Holding a mixed surface: an exercise in binder design

How does a small protein hold a surface that is greasy in one place, positively charged in another, and lined with exposed backbone in between? Greasy patches call for well-fitted nonpolar side chains, a positive charge calls for a negative partner, and exposed backbone calls for hydrogen bonds. A binder must meet all three demands at once. The target here is the DeoD-type purine nucleoside phosphorylase from Hyphomicrobiales, an enzyme that splits purine nucleosides using phosphate. The binder is a 74-residue miniprotein. Every structure and every outcome below is computed by a predictive model, and none has been tested in the laboratory.

The target's sequence: MTPHNHASKDAYAETVLLPGDPLRAKWVAETFLDDAKLVNSVRNCLGYTGTYKGKKVSVQATGMGQPSLAIYVHELINLYGAKNFIRIGTCGGLNEKVKVRDVVLGVAASTDSAMNTGTFGRYHYAPHADFDLLRKAADLADERKMKFHAGGIVSSDVFYVEGGAKGYQPLLDHDILAVEMEAAALYTLAAKFNRKAIAICTMTDCLITGDEIDADARQSSLEEMATLSLDLAATL

The binder's starting sequence: SDEEILQDFKDDFLFLVRYVTGNDDISIDDFDVTFDPKEFKFSFKDKSGVLSDEDTEALQRLVKVLQASMKAYN

Computed backbone of the complex, before any changes:
């Protein structure tokens, strides 16, 4: 039992899907998991465990931002024995080649985060996903005929960047595909504890063109992302 | 309640302090932590001098992000 998690020590699967939003965690569990059980409701940051294609899988909301994600993942690693982490979420597009509804696999995550202040001294650490997870996710997306891009993303602590897309200009100029708010902390923490992680994001709005996903496309795209991520979880 | 929210923040803040500094011996009692429920804002002061200026600045930024998350779900 921890300040964030009152689940029993055996409540979580080795593989955990990580939406930011507790209601998305609930929706994934109720829609796609067999025998889904609510295992954590502390602070309404809902966590569920069930099975998918015969494999035990958990879904735990993390809240918004890198500090909140780090707290939940640290507890899942060190107190609940979780080994594989699949962040599922939405992102803003920073490259015109990524179209609304496309899936972005975060190969590496740049960040403005203060989480690692002092940790790496003179080194500029490169948070990155697990290659085996990346390869499997890409193969599954191909089999499903899903449009996806694998490349660099940025995890920002600043929700509203001054200047809009121009505030990201150096990253845009260096082929960063999308912005979201959590992947770099996930990758850093997973590496620290010898765990595997990947971020899988649906692009919902392009910061360059102003294109936005409509409500019906959003729902179907989130279902595709969720089932892709659950198919990945089932291989682990 | 405001008291529960402040306690939740204190637990999270202590985690962040230990994560950023790498020093697990730091206690919540090394800080004065306050919560303004009207503005939904947290503030902290380092009573014991356990933070460098760099770490203080980092934690100020991280507290803003944590605050936004807590506000969205409270």
């Amino acid at each position: 039992m921890t300040p964030h998690n009152h689940a029993s020590k055996d409540a979580y699967a080795e593989t955990v899907l990580l939406p930011g939003d507790p209601l998305r965690a609930k929706w994934v569990a109720e829609t796609f998991l067999d025998d889904a059980k609510l295992v954590n409701s502390v602070r309404n940051c809902l966590g569920y465990t069930g099975t998918y294609k015969g494999k035990k899988v958990s879904v735990q909301a993390t809240g918004m931002g890198q500090p909140s994600l780090a707290i939940y993942v640290h507890e899942l690693i060190n107190l609940y024995g979780a080994k594989n982490f699949i962040r599922i979420g939405t992102c803003g597009g920073l490259n015109e080649k990524v179209k609304v509804r496309d899936v972005v696999l975060g190969v590496a995550a740049s960040t403005d985060s203060a989480m690692n202040t002092g940790t790496f001294g003179r080194y500029h650490y490169a948070p990155h996903a697990d290659f085996d997870l990346l390869r499997k996710a890409a193969d599954l997306a191909d089999e499903r005929k899903m449009k996806f891009h694998a490349g660099g993303i940025v995890s920002s602590d600043v929700f509203y960047v001054e200047g809009g897309a121009k505030g990201y200009q150096p990253l845009l100029d260096h082929d960063i595909l999308a912005v979201e708010m959590e992947a770099a902390a996930l990758y850093t923490l997973a590496a620290k504890f010898n765990r595997k992680a990947i971020a899988i994001c649906t692009m919902t709005d392009c910061l360059i063109t102003g294109d936005e996903i409509d409500a019906d496309a959003r729902q179907s795209s989130l279902e595709e992302m969720a089932t892709l991520s659950l198919d990945l979880a089932a291989t682990l | 309640s405001d008291e529960e929210i402040l306690q939740d923040f204190k637990d999270d803040f202590l985690f962040l302090v230990r994560y950023v500094t790498g020093n697990d011996d730091i206690s919540i009692d090394d800080f004065d932590v306050t919560f303004d429920p009207k503005e939904f804002k947290f503030s902290f002061k380092d009573k014991s001098g356990v933070l460098s200026d760099e770490d203080t600045e980092a934690l100020q930024r991280l507290v803003k992000v944590l605050q936004a998350s807590m506000k969205a779900y409270n």

Two binder helices do the touching. In the first, Asp8 and Asp12 face the target's Arg43, while Phe15, Leu16 and Tyr19 cover a mostly nonpolar patch. In the second, Ala58, Leu62, Val65, Ser69 and Tyr73 run along the target's loops. Each round makes three substitutions together in the best design so far.

Kindly say what you would expect aspartate 11 to valine, phenylalanine 15 to tyrosine and tyrosine 19 to proline, all in helix 1, to do to the strength of binding. Probably weaken it, and by a large margin; the best design so far stays as it is. Before the change, Asp11 touches the target's Pro3, Phe15 covers Ala70, Ile71 and His74, and Tyr19 rests on Met115. Afterwards the model no longer places the binder with confidence, so no new contacts can be read. Proline is a poor fit within a helix, which may be part of the trouble, though the three changes cannot be separated.

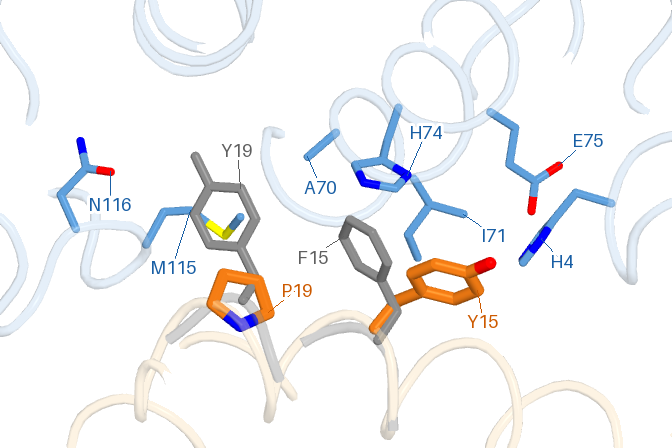
Close-up of phenylalanine 15 to tyrosine and tyrosine 19 to proline, old side chains gray and new ones orange, laid onto the earlier design's pose, with target residues including Ala70, Ile71, His74 and Met115 in blue. Each close-up shows one of several predicted models, with close polar atoms joined by dashes; the text goes by what most predictions agree on, which may be fewer bonds.

Does the trio of phenylalanine 15 to methionine, leucine 16 to valine and tyrosine 19 to leucine leave the target bound more firmly than the best design so far? No, much less firmly, by prediction, and the trio is dropped. The binder still sits on the site, but its contacts shift. Met15 keeps Ile71 and His74 and reaches Glu75, but loses Ala70. Val16 keeps Pro67 and gains Ile71, and Leu19 moves to Ala70 and His74. Neither 16 nor 19 now touches the target's Met115, and the unchanged Leu62 loses Ala114. The likely cost is lost coverage, since two aromatic rings have gone and valine is smaller than leucine.

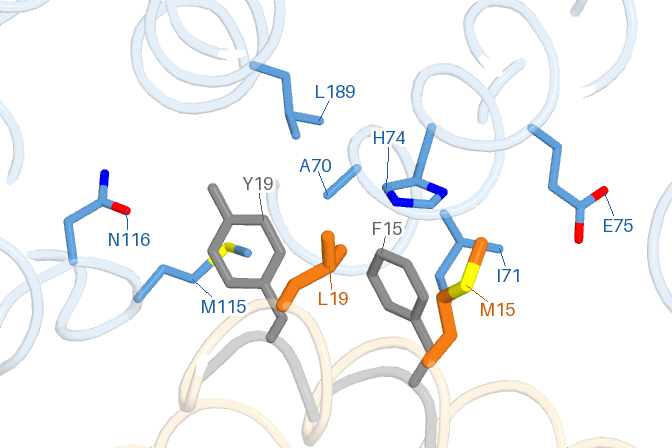
Close-up of phenylalanine 15 to methionine and tyrosine 19 to leucine, with target residues including Ala70, Ile71, His74 and Met115.

Turn to helix 2, and state whether alanine 58 to valine, leucine 62 to phenylalanine and valine 65 to alanine are together favourable or unfavourable for binding. Strongly unfavourable, the model predicts, so the earlier design is kept. Originally Ala58 touches the target's Thr117, Leu62 fills in against Pro67, Ala114 and Met115, and Val65 meets Pro67 and Asp157. With the trio in place, the binding pose becomes uncertain. Two side chains grow and one shrinks along a single helix face, so a poorer fit is a reasonable inference, but no one change can be blamed.

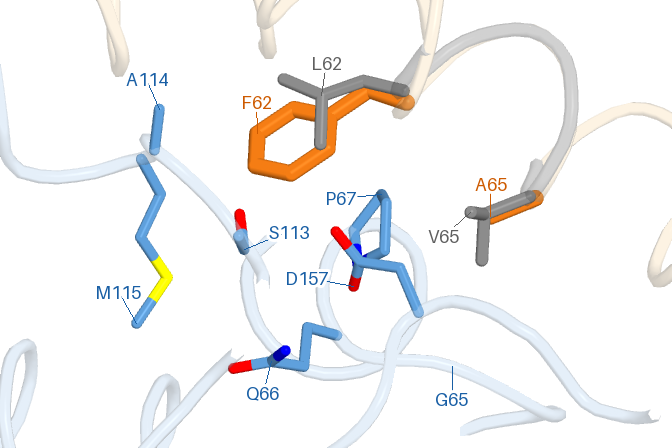
Close-up of leucine 62 to phenylalanine and valine 65 to alanine, with target residues including Pro67, Ala114, Met115 and Asp157.

If we swap in leucine 16 to alanine, aspartate 55 to asparagine and tyrosine 73 to lysine, does the binder hold onto the target any differently? Yes, it is predicted to lose hold badly, and the best design so far is unchanged. Leu16 had covered the target's Pro67 and Met115, and Tyr73 had lain against Pro22 and Gly63, whereas Asp55 only grazes Thr117. No trustworthy arrangement replaces these. Alanine offers much less nonpolar surface than leucine, which may matter here, but the lysine is an equally open suspect.

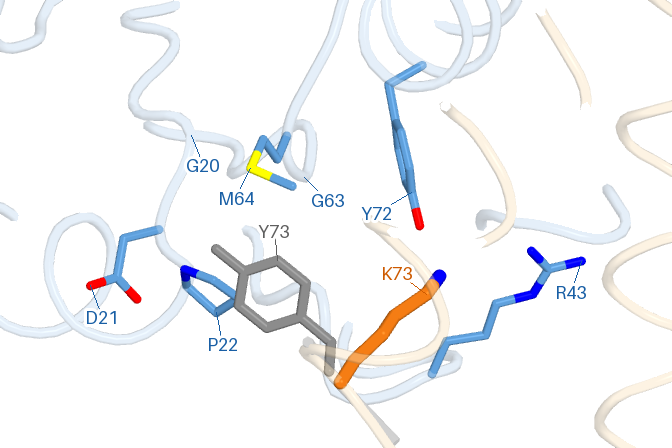
Close-up of tyrosine 73 to lysine, laid onto the earlier design's pose, with target residues including Pro22, Arg43, Gly63 and Met64.

A quick check on leucine 16 to threonine, tyrosine 19 to leucine and serine 69 to aspartate: gain, loss, or wash? Loss, a large one by prediction, and nothing is carried forward. Leu16 and Tyr19 both touch the target's Met115 beforehand, while the side chain of Ser69 hydrogen-bonds to the backbone of Met64. Afterwards the model cannot settle on how the two proteins meet. Threonine is smaller and more polar than leucine, so it probably suits the Pro67 and Met115 surface less well; the shares of the other two remain unknown.

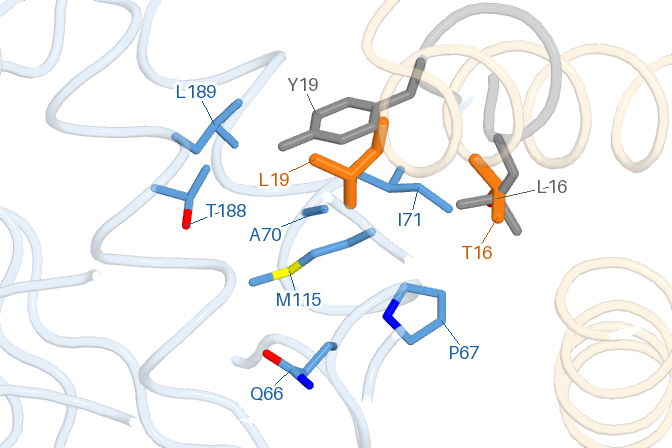
Close-up of tyrosine 19 to leucine and leucine 16 to threonine, with target residues including Pro67, Ala70, Met115 and Leu189.

What would you expect phenylalanine 15 to valine, leucine 16 to phenylalanine and tyrosine 73 to phenylalanine to do to binding? Probably weaken it greatly, so the earlier design stands. Every substitute is nonpolar, yet the predicted pose loses its certainty. Phe15 had covered the target's Ala70, Ile71 and His74, Leu16 had covered Pro67 and Met115, and Tyr73 had touched Pro22 and Gly63. Being greasy is evidently not sufficient; size perhaps matters too, since valine is much smaller than phenylalanine and phenylalanine is bulkier than leucine. Tyrosine 73 loses only its hydroxyl, and its part in the result cannot be told.

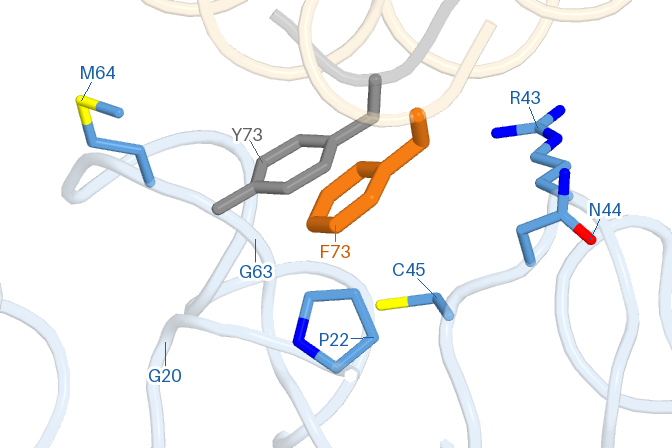
Close-up of tyrosine 73 to phenylalanine, with target residues including Pro22, Arg43, Gly63 and Met64.

Is the target bound more firmly once aspartate 12 becomes threonine, phenylalanine 15 becomes tyrosine and alanine 68 becomes leucine? No, far less firmly, according to the model, and the best design so far remains. Asp12 does several jobs: a salt bridge with the target's Arg43, a hydrogen bond to His4 and contact with Ile71. Ala68, on helix 2, merely brushes Met64. The new design has no dependable pose to compare. Threonine carries no charge and so cannot keep the salt bridge, a plausible contributor to the loss alongside its two companions.

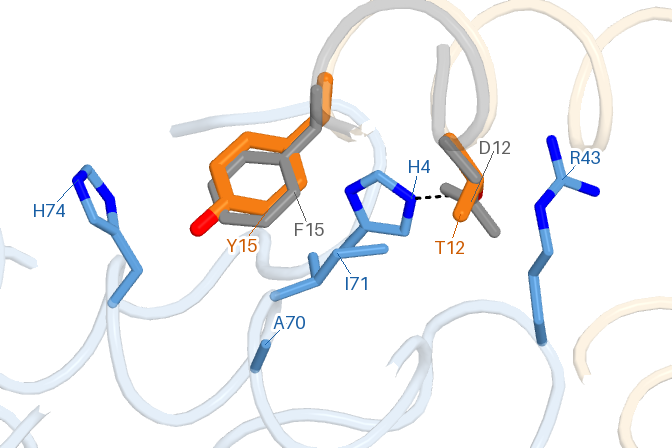
Close-up of phenylalanine 15 to tyrosine and aspartate 12 to threonine, with target residues His4, Arg43, Ala70, Ile71 and His74.

State whether aspartate 12 to glutamine, alanine 58 to isoleucine and tyrosine 73 to asparagine are favourable or unfavourable as a set. Unfavourable by a wide margin, in the prediction, and the set is discarded. Again Asp12 gives up its charge opposite the target's Arg43, Ala58 beside Thr117 grows, and Tyr73 by Pro22 and Gly63 loses its ring. The interface can no longer be modelled reliably. Glutamine is polar but neutral, so the missing salt bridge is again a fair suspicion rather than a proven cause.

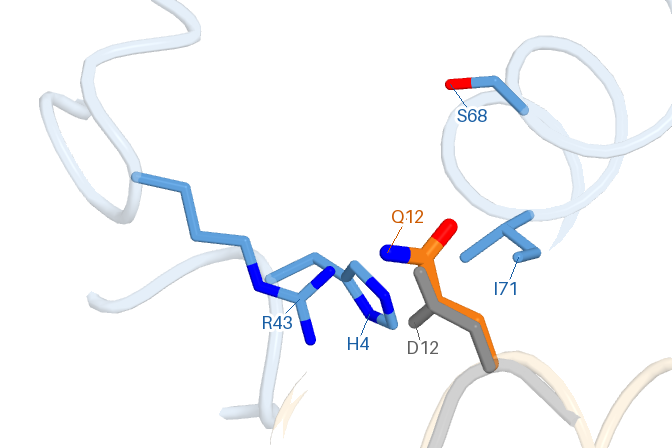
Close-up of aspartate 12 to glutamine, laid onto the earlier design's pose, with target residues His4, Arg43, Ser68 and Ile71.

Suppose leucine 16 becomes serine, alanine 68 leucine and tyrosine 73 leucine; does the binder hold on any differently? Yes, it is expected to lose much of its hold, and the previous best is retained. The starting contacts are Leu16 on the target's Pro67 and Met115, Ala68 glancing at Met64, and Tyr73 on Pro22 and Gly63. None can be traced with confidence afterwards. Serine is small and polar, a probable mismatch for the nonpolar surface that Leu16 covers, but the two new leucines may also contribute.

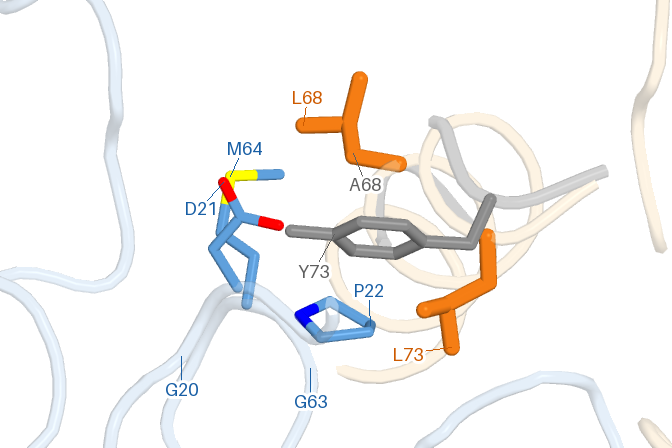
Close-up of tyrosine 73 to leucine and alanine 68 to leucine, laid onto the earlier design's pose, with target residues including Pro22, Gly63 and Met64.

Consider aspartate 8 to glutamate, tyrosine 19 to glutamine and leucine 62 to methionine: gain, loss, or wash? A large predicted loss, so none of the three is kept. This time the pose survives. Glu8 retains the salt bridge with the target's Arg43 and the hydrogen bond made by the binder's own backbone, and Met62 still covers Pro67, Ala114 and Met115. Gln19, however, only grazes Met115 and Lys192. Elsewhere Leu16 loses Met115 and Glu54 loses Thr117. The loss of tyrosine's aromatic surface is the most visible change at the substituted positions, and a likely, though unisolated, factor.

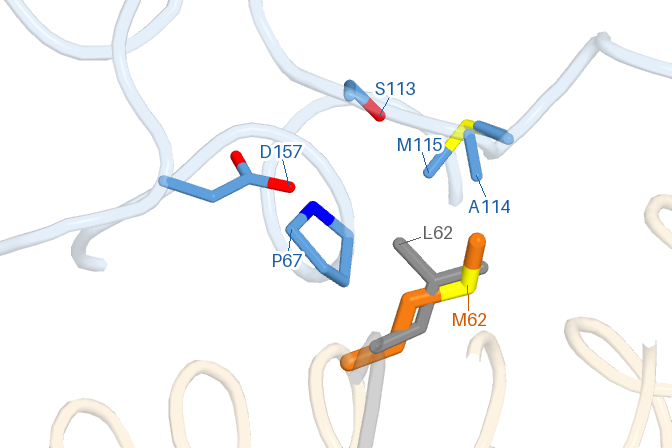
Close-up of leucine 62 to methionine, with target residues Pro67, Ser113, Ala114, Met115 and Asp157.

And aspartate 8 to glycine, phenylalanine 15 to methionine and arginine 61 to lysine: what would they do to the strength of binding? Probably weaken it severely; the best design so far is untouched. Gly8 keeps only a faint contact with the target's Arg43, where Asp8 had a salt bridge and a backbone hydrogen bond. Met15 holds Ile71 and His74 but drops Ala70. Lys61 no longer reaches the target, though Arg61 had only skimmed Asp112, Ala114 and Thr117. Glycine has no side chain to offer Arg43 a negative charge, which likely hurts, in a share that cannot be measured here.

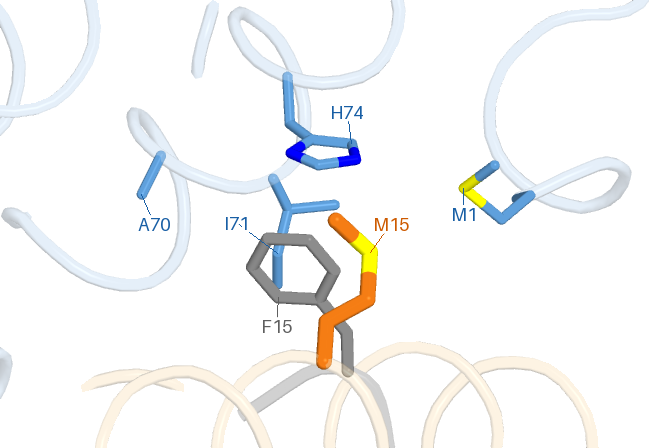
Close-up of phenylalanine 15 to methionine, with target residues Met1, Ala70, Ile71 and His74.

Would phenylalanine 15 to tyrosine, leucine 16 to glutamine and leucine 62 to glutamine make the grip firmer than before? No, less firm, the model predicts, and the trio is set aside. Yet hydrogen bonds multiply. Tyr15 keeps all its old contacts and adds bonds to the target's His74 and to the backbone of Ala70. Gln16 bonds to the backbone of Pro67, Gln62 bonds to Ser113, and the unchanged Tyr19 bonds to Asn116. Leu66 also meets Pro67. On the other side, position 16 loses Met115 and position 62 loses Ala114. Polar glutamines probably suit this nonpolar surface less well than leucines do, and the added bonds do not make up the difference.

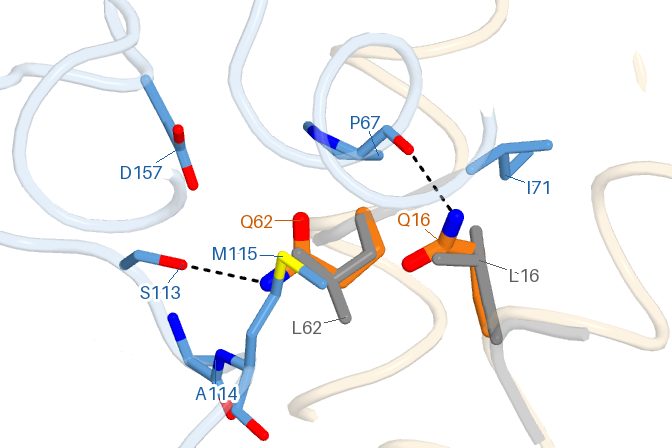
Close-up of leucine 62 to glutamine and leucine 16 to glutamine, with target residues including Pro67, Ser113, Ala114 and Met115.

Now state whether glycine 22 to glutamine, serine 43 to threonine and glutamine 67 to glutamate are favourable or unfavourable. Favourable, by prediction, and all three are carried forward in a new best design. Position 22 lies in a loop, 43 in a strand and 67 in helix 2, and none has a steady contact with the target beforehand. Afterwards Gln22 just grazes the target's Lys192, while Leu16 loses Met115 and Leu62 loses Pro67. The contacts do not explain the improvement.

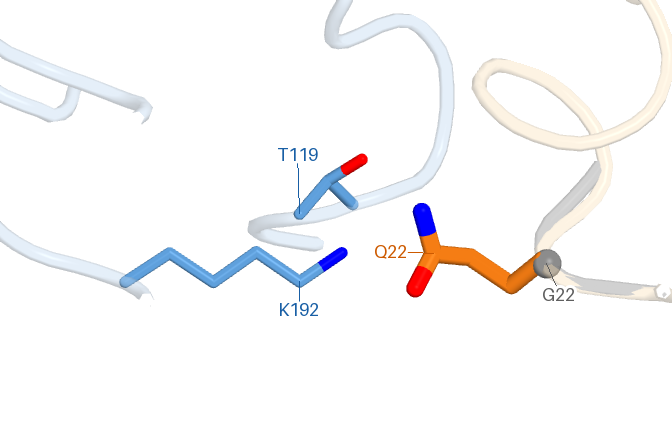
Close-up of glycine 22 to glutamine, with target residues Thr119 and Lys192.

Starting from that new best, does the binder hold any differently with phenylalanine 15 to tryptophan, tyrosine 19 to valine and alanine 58 to leucine? Yes, it is predicted to lose hold by a large margin, and the three are rejected. Phe15 still covers the target's Ala70, Ile71 and His74 before the change, Tyr19 touches Met115 and Leu189, and Ala58 sits by Thr117. The altered binder has no clear pose. Tryptophan is larger than phenylalanine and valine much smaller than tyrosine, so a disturbed fit is likely, with no way to divide the blame.

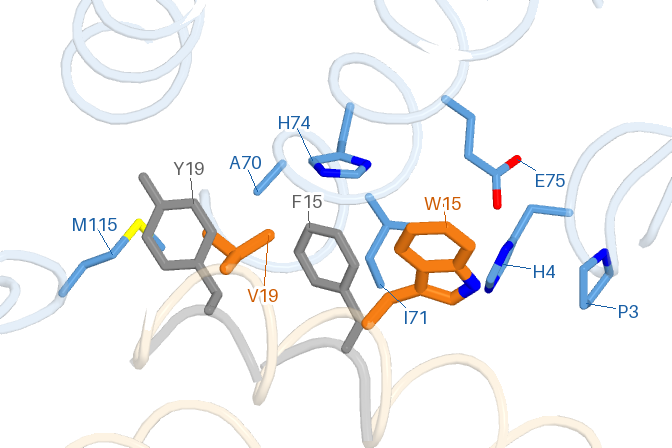
Close-up of phenylalanine 15 to tryptophan and tyrosine 19 to valine, with target residues including Ala70, Ile71, His74 and Met115.

Take aspartate 55 to phenylalanine, alanine 58 to arginine and leucine 62 to glutamate: gain, loss, or wash? Loss, and a large one in the model, so the best design so far stays. The new side chains do find partners. Arg58 hydrogen-bonds to the backbone of the target's Ala114 and Met115, though it leaves Thr117; Glu62 bonds to Ser113 and to those same two backbone positions, and still touches Ala114 and Met115. Phe55 finds nothing steady, and the unchanged Arg61 loses its bond to the backbone of Asp112. Glu62 also lies near the target's Asp157, and two negative charges close together repel, which may help explain the loss.

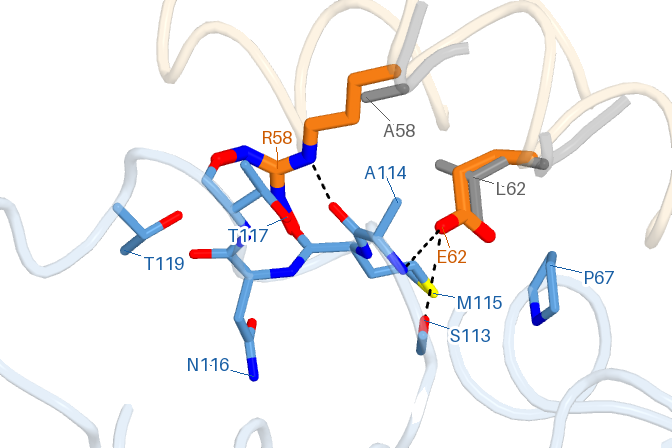
Close-up of leucine 62 to glutamate and alanine 58 to arginine, with target residues including Ser113, Ala114, Met115 and Thr117.

What, finally, would you expect of serine 1 to glycine, aspartate 55 to glutamine and valine 63 to alanine? Probably stronger binding, and the three join the design as the new best. Positions 1 and 63 touch nothing on the target before or after, and Gln55 gives up the faint contact Asp55 had with the target's Thr117. Elsewhere Leu16 regains Met115, while Arg61 loses its contact with Ala114. That mixed exchange does not clearly account for the gain.

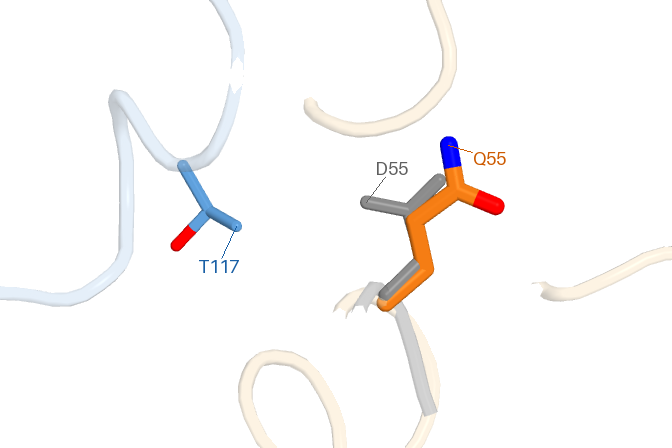
Close-up of aspartate 55 to glutamine, with the target's Thr117.

This last design is the best overall, predicted to be far better than the start. It differs at six positions: Gly1, Gln22, Thr43, Gln55, Ala63 and Glu67.

The final binder sequence: GDEEILQDFKDDFLFLVRYVTQNDDISIDDFDVTFDPKEFKFTFKDKSGVLSDEQTEALQRLAKVLEASMKAYN

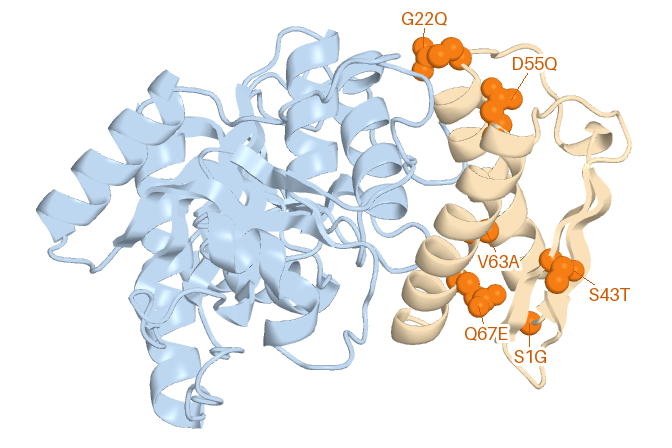
The whole final complex, target pale blue and binder pale orange, with the side chains that differ from the start shown as orange spheres.

What, then, does this target want from a binder? The predictions favor keeping a negative charge at binder positions 8 and 12, facing the target's Arg43. Both neutral replacements at 12, and glycine at 8, fall in much weaker rounds; glutamate at 8 keeps the contacts, but its own effect is unresolved. They also favor phenylalanine at 15, leucine at 16 and tyrosine at 19, over the surface running from Pro67 to His74 and on to Met115. Every replacement tried there belongs to a losing round, although tyrosine at 15 keeps its contacts and is not condemned on its own.

On helix 2, the favored pattern is a small alanine at 58, leucine at 62, valine at 65, serine at 69 for the backbone of Met64, and tyrosine at 73 beside Pro22 and Gly63. The things to avoid are polar side chains in place of the leucines at 16 and 62, a negative charge near Asp157, and proline within helix 1. Extra hydrogen bonds are no guarantee of a better design. Both improvements come from changes at positions with little or no contact with the target, so once the contact residues are in place, the predictions favor looking beyond them. Because substitutions always arrive in threes, each of these lessons about a single residue remains an inference.